A phenylalanine on one of the target's helices sits at the centre of this binding site, between a patch of helical surface and the edge of a β-sheet. The target is a putative quinol monooxygenase from Clostridiaceae, and the binder is an 87-residue minibinder. All structures and binding outcomes here are computed, and none is measured.

Target sequence: MLTVVAKAIVKEEKIEEFKKYADEIIKETRKEEGNISYNLYEDSKNSNILTFIEFWRSEEDLQKHFNSKHFKEILPKMGELQKSETEINIYKEIR

Starting binder: GKGKFVKLTEKDKKRLSELAKELTRVAVKKGSVTMNELKLVKLIGDAKENEIPIEEALEKAKKIKVPKETEEVKQKAVKQLKKLKKR

That phenylalanine is Phe66, and binder residues Thr24, Leu38 and Val41 gather around it. The binder's first helix lies against target Glu59 and Gln63, and its second against Phe71 and Lys72. The loop between them forms backbone hydrogen bonds with the target strand carrying Ile88 and Ile90. Each round makes one substitution in the running best, initially the starting binder.

Round 1 changes Lys14 to Glu in the first helix, where the lysine has no lasting contact with the target. With this substitution, the target is predicted to find the binder an essentially unchanged partner. The glutamate makes no lasting contact either, which probably explains why reversing the charge matters so little. Lys14 stays.

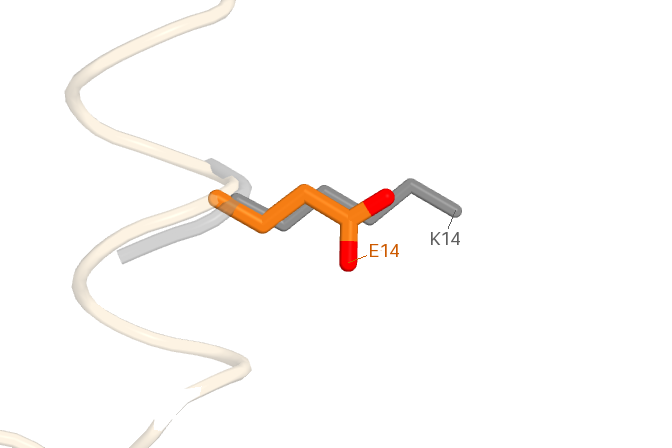
Lys14 to Glu, with the old side chain gray and the new one orange; target residues, blue in close-ups, are too distant to appear here. Throughout, dashed lines are the polar contacts of just the one model drawn; the discussion ignores those that don't recur across predictions.

Round 2 changes Ser17 to Leu, at another first-helix position without a steady target contact. The variant is modelled to bind much like the running best. The leucine only grazes target Gln63, apparently too lightly to matter in this design, and is not kept.

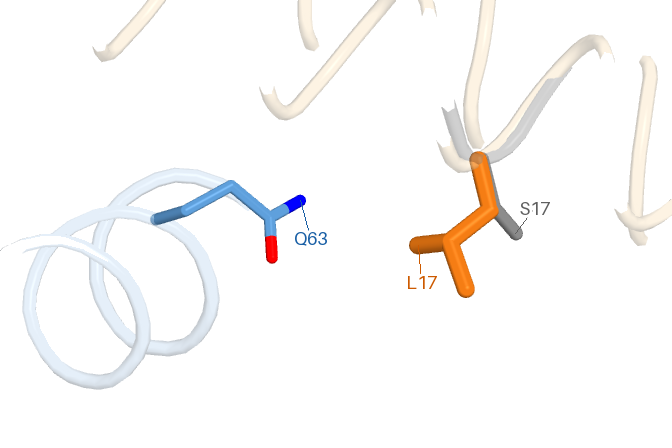
Ser17 to Leu, beside target Gln63.

Round 3 changes Ser32 to Met in the loop, where the serine brushes target Ile88, Asn89 and Ile90. Should it be adopted, the target is expected to be held far more weakly. No reliable bound arrangement emerges, so the new contacts are unknown. A long side chain may disturb the close backbone pairing on either side. Ser32 stays.

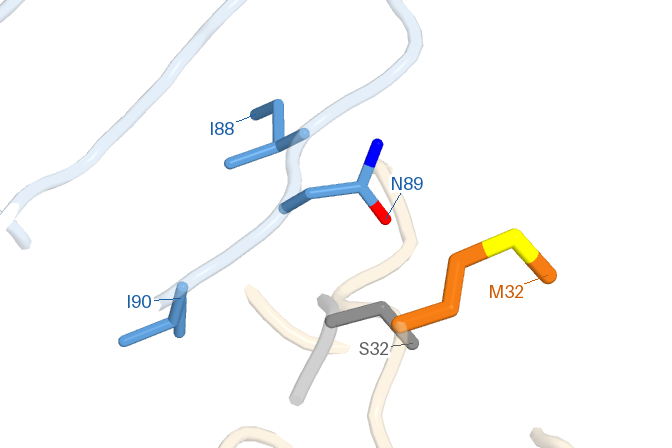
Ser32 to Met, laid onto the earlier design's pose, with target Ile88, Asn89 and Ile90.

Round 4 changes Arg25 to Asn, replacing a first-helix residue that rests against target Glu59. Against the running best, predicted binding is much weaker, and the variant cannot be placed on the target with confidence. Asparagine lacks arginine's reach and positive charge, either of which could matter beside a glutamate. Arg25 stays.

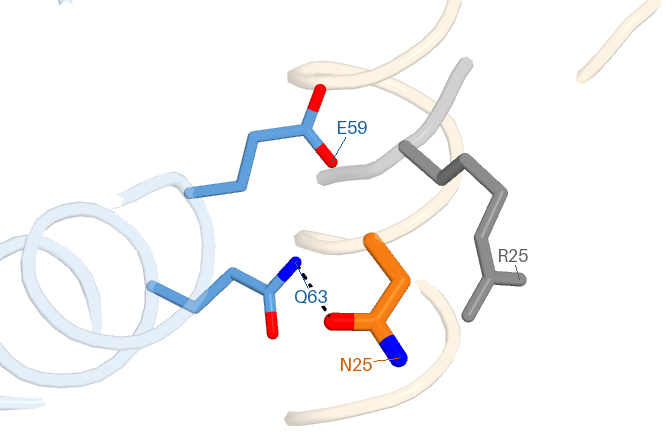
Arg25 to Asn, with target Glu59 and Gln63.

Round 5 tries Val33 to Met. This loop valine leans on target Ile88 and pairs with its backbone. Binding drops, per the model. Methionine keeps both interactions and reaches target Phe66, but the backbone of binder Met35 loses its hydrogen bond to target Glu85. The longer side chain may nudge the loop out of position, and the valine is retained.

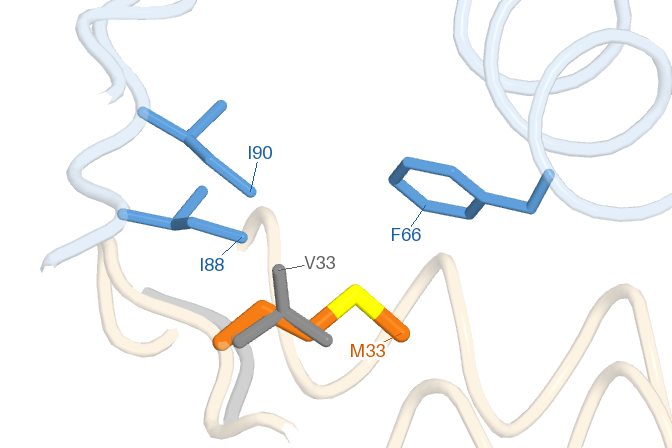
Val33 to Met, with target Phe66, Ile88 and Ile90.

Round 6 changes Arg25 to Ile, again at the contact with target Glu59. The target is predicted to find this variant a far looser partner. Isoleucine scarcely reaches the glutamate. A polar and a hydrophobic replacement both fare badly, suggesting that arginine's length or charge is what counts, and Arg25 remains.

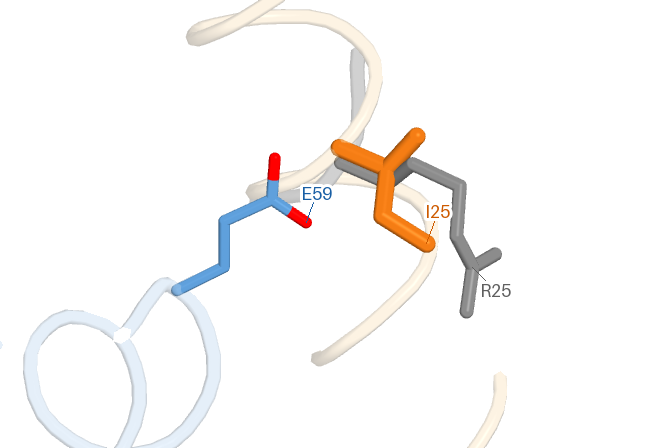
Arg25 to Ile, beside target Glu59.

Round 7 changes Gly45 to Thr in the second helix, where the glycine lies just within reach of target Asn67. The variant is computed to bind much more loosely. Threonine presses against target Lys72 and hydrogen-bonds to it, but binder Thr24, Arg25 and Val28 lose their respective contacts with target Phe66, Glu59 and Leu2. The added bulk may tilt the first helix away. Gly45 stays.

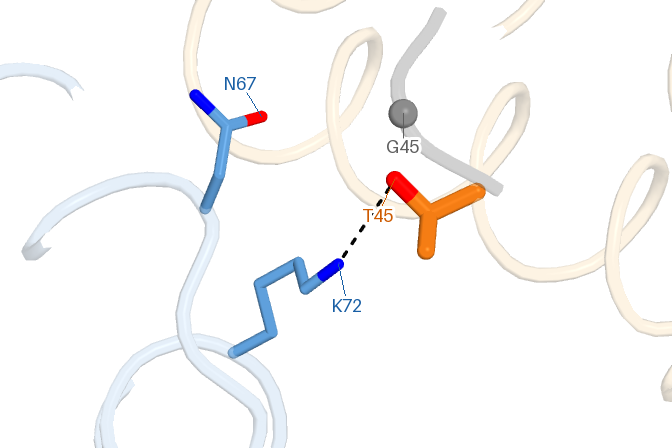
Gly45 to Thr, with target Asn67 and Lys72.

Round 8 changes Thr34 to His, at a loop position in faint contact with target Glu85. With this substitution, the predicted hold on the target is far weaker. Histidine touches Glu85 just as faintly, and the hydrogen bond from binder Met35 to that residue disappears. Threonine often caps the start of a helix, so it may be steadying the second helix here. It is retained.

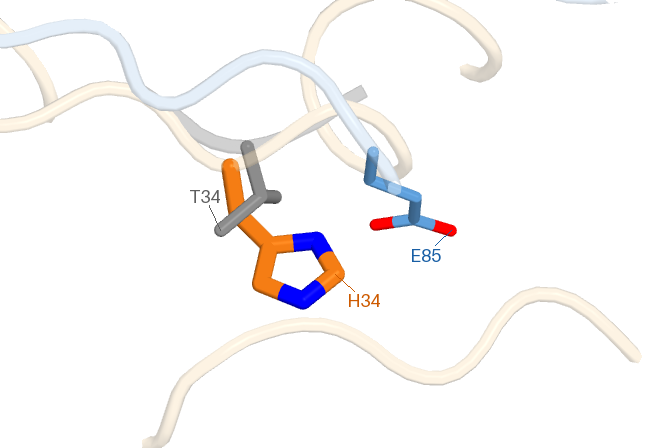
Thr34 to His, beside target Glu85.

Round 9 changes Leu38 to Phe in the second helix, where the leucine nestles against target Phe66 and Phe71. Compared with the running best, modelled binding is much weaker. There is no trustworthy complex to inspect, but a rigid ring is plausibly too large for the space that leucine fills. Leu38 stays.

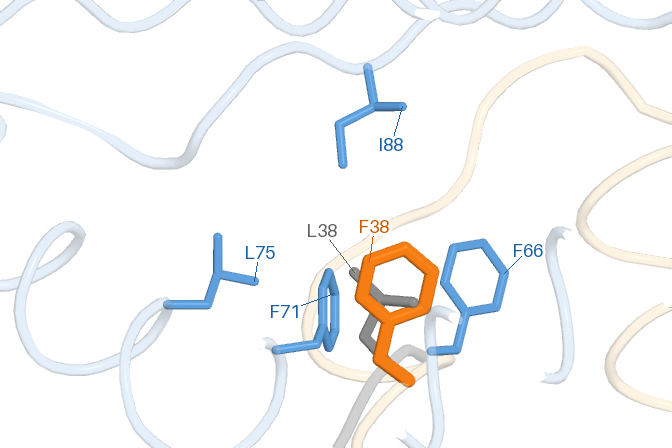
Leu38 to Phe, with target Phe66, Phe71, Leu75 and Ile88.

Round 10 tries Lys42 to Met, replacing a second-helix lysine that lies against target Lys72. Binding rises, per the model. Methionine keeps that contact and adds target Phe71, although binder Met35 slips off target Thr86. The likely benefit is that a flexible, nonpolar chain covers the aromatic ring and removes a positive charge from beside another. This variant becomes the running best.

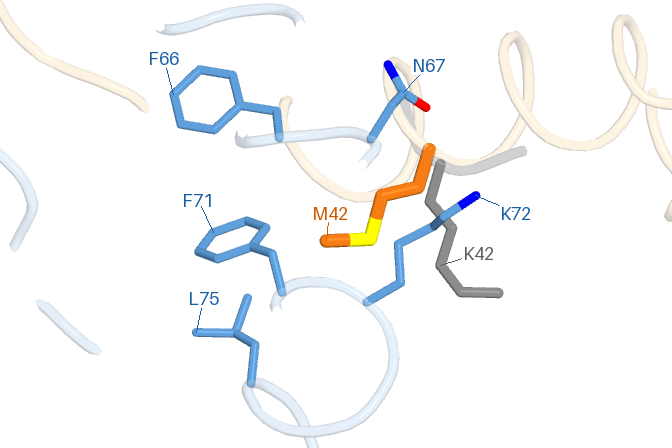
Lys42 to Met, with target Phe66, Asn67, Phe71, Lys72 and Leu75.

Round 11 changes Val33 to Asp, at the loop residue that meets target Ile88 through both side chain and backbone. The target is expected to find this binder a looser partner. The backbone pairing survives, a backbone hydrogen bond to target Asn89 appears, and binder Thr34 engages target Ile88 and Ile90. However, binder Thr24 leaves target Phe66, Leu38 leaves Phe71, and Met35 loses its bond to Glu85. A charge in this nonpolar spot seems to shift the binder at the expense of its aromatic contacts. Val33 stays.

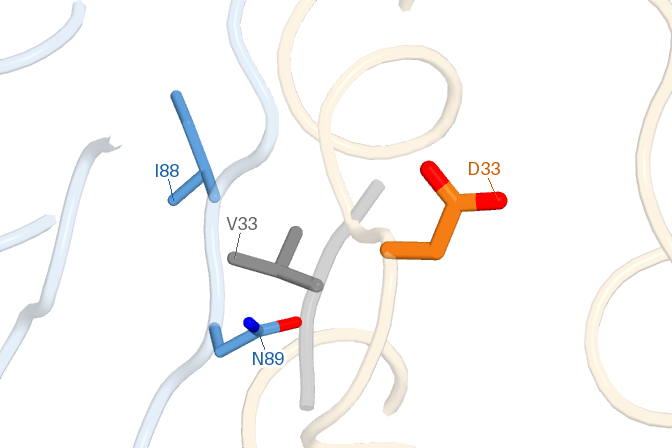
Val33 to Asp, with the old binder laid onto the new pose, beside target Ile88 and Asn89.

Round 12 changes Asp46 to His in the second helix, where the aspartate forms a salt bridge with target Lys72. The variant is predicted to bind far more loosely. Histidine still touches the lysine, but the salt bridge is gone, probably the main cost. Target Ile90 also trades binder Val28 for Val33, and binder Met35 loses its Glu85 hydrogen bond and its contact with Ile88. Asp46 remains.

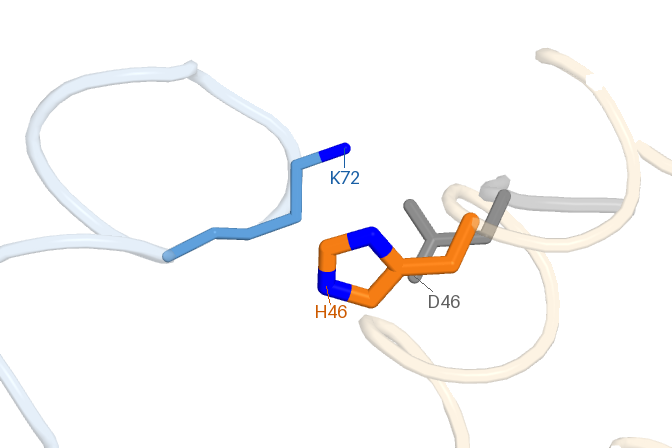
Asp46 to His, beside target Lys72.

Round 13 repeats Ser17 to Leu, now with Met42 present; the serine still has no steady partner on the target. Should it be adopted, the target is predicted to be held more tightly. Leucine again only skims target Gln63, while binder Thr24 gains a contact with target Leu62. Leucine favors helices and may help seat the first one, but the contacts do not explain why the result differs from round 2. The substitution joins Met42 in the running best.

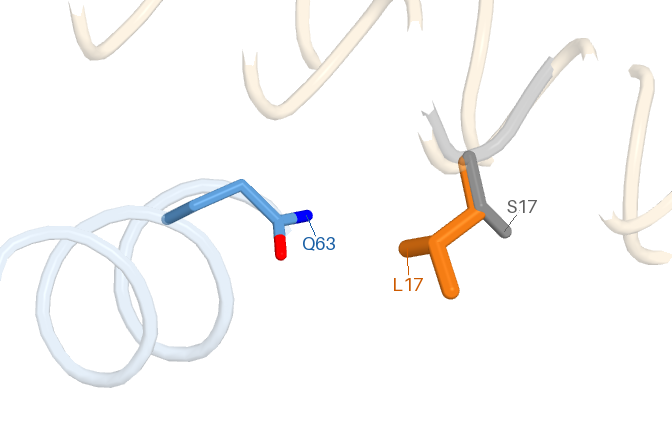
Ser17 to Leu, with target Gln63.

Round 14 changes Val28 to Tyr in the first helix, where the valine sits among target Leu2, Glu59 and Ile90. Against the running best, computed binding is weaker. Tyrosine keeps those neighbours and extends to target Lys92, but binder Met35 again loses its hydrogen bond to Glu85. Making room for the ring may displace the adjoining loop. Val28 stays.

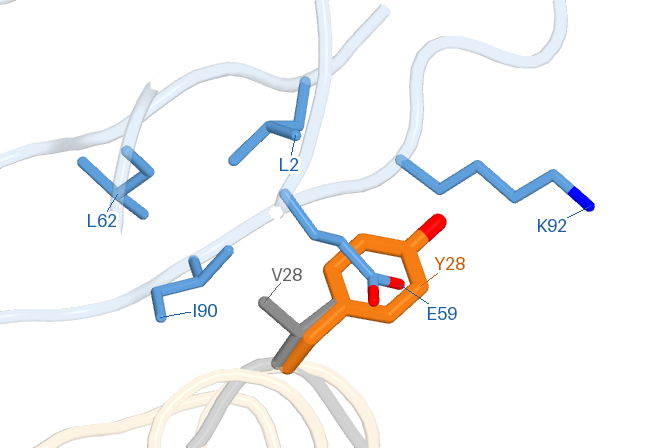
Val28 to Tyr, with target Leu2, Glu59, Leu62, Ile90 and Lys92.

Round 15 tries Glu18 to Gly, at a first-helix position with no persistent target contact. Binding holds about steady, per the model. Glycine also stays clear of the target, while binder Arg25 regains a contact with target Glu59 that has lapsed in the running best. Position 18 probably contributes little to the interface, and the substitution is not kept.

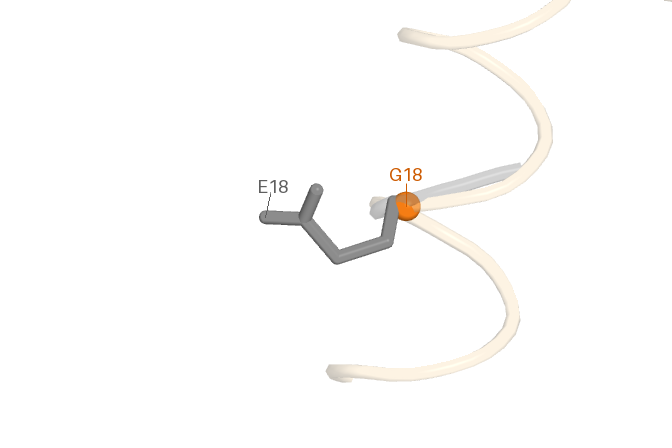
Glu18 to Gly, with no target residue near enough to draw.

Round 16 changes Val33 to Ile, where the valine touches target Ile88 and bonds to its backbone. The target is predicted to find this binder much the same partner. Isoleucine preserves both interactions and adds target Phe66 and Ile90 with no loss elsewhere. Unlike methionine and aspartate, it is both nonpolar and β-branched, as valine is, which likely suits the loop's strand-like shape. Val33 stays.

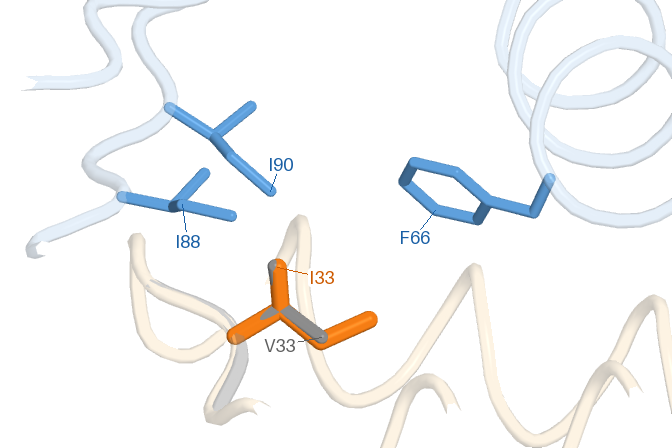
Val33 to Ile, with target Phe66, Ile88 and Ile90.

The best design overall carries Lys42 to Met and Ser17 to Leu. It is predicted to bind far better than the starting binder, and its interface is modelled with confidence.

Final binder: GKGKFVKLTEKDKKRLLELAKELTRVAVKKGSVTMNELKLVMLIGDAKENEIPIEEALEKAKKIKVPKETEEVKQKAVKQLKKLKKR

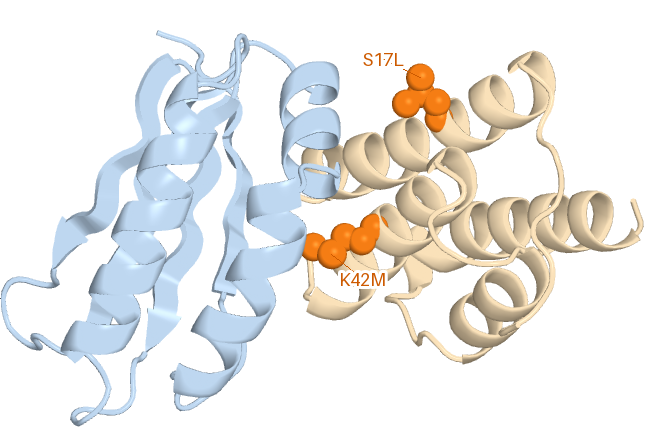
The final complex, with the target pale blue, the binder pale orange, and the substituted side chains Leu17 and Met42 as orange spheres.

The predictions favor a binder that covers the target's nonpolar patch with side chains of moderate size: Thr24 against target Leu62, Gln63 and Phe66, Val28 against Leu2 and Ile90, Leu38 against Phe66 and Phe71, and methionine rather than lysine at 42, against Phe71 and Lys72. Leucine at binder position 17 helps in the design that already has Met42. Around this patch they favor complementary charges. Binder Asp46 and Glu51 form salt bridges with target Lys72, and binder Lys21 with target Glu60, though of these only Asp46 is tested. Arginine is preferred at binder position 25, even though its contact with target Glu59 comes and goes.

Along the target strand, the predictions favor a loop that pairs Gly31 with target Ile90 and Val33 with target Ile88, with serine at 32, valine or isoleucine at 33, and threonine at 34. The backbone hydrogen bond from binder Met35 to target Glu85 looks worth preserving, since every variant that loses it fares worse, although no round isolates its effect. The predictions disfavor added bulk at binder positions 28, 32, 34, 38 and 45, a long or charged side chain at 33, and loss of the acid at 46. A new local contact tends not to pay when it costs existing ones across the interface.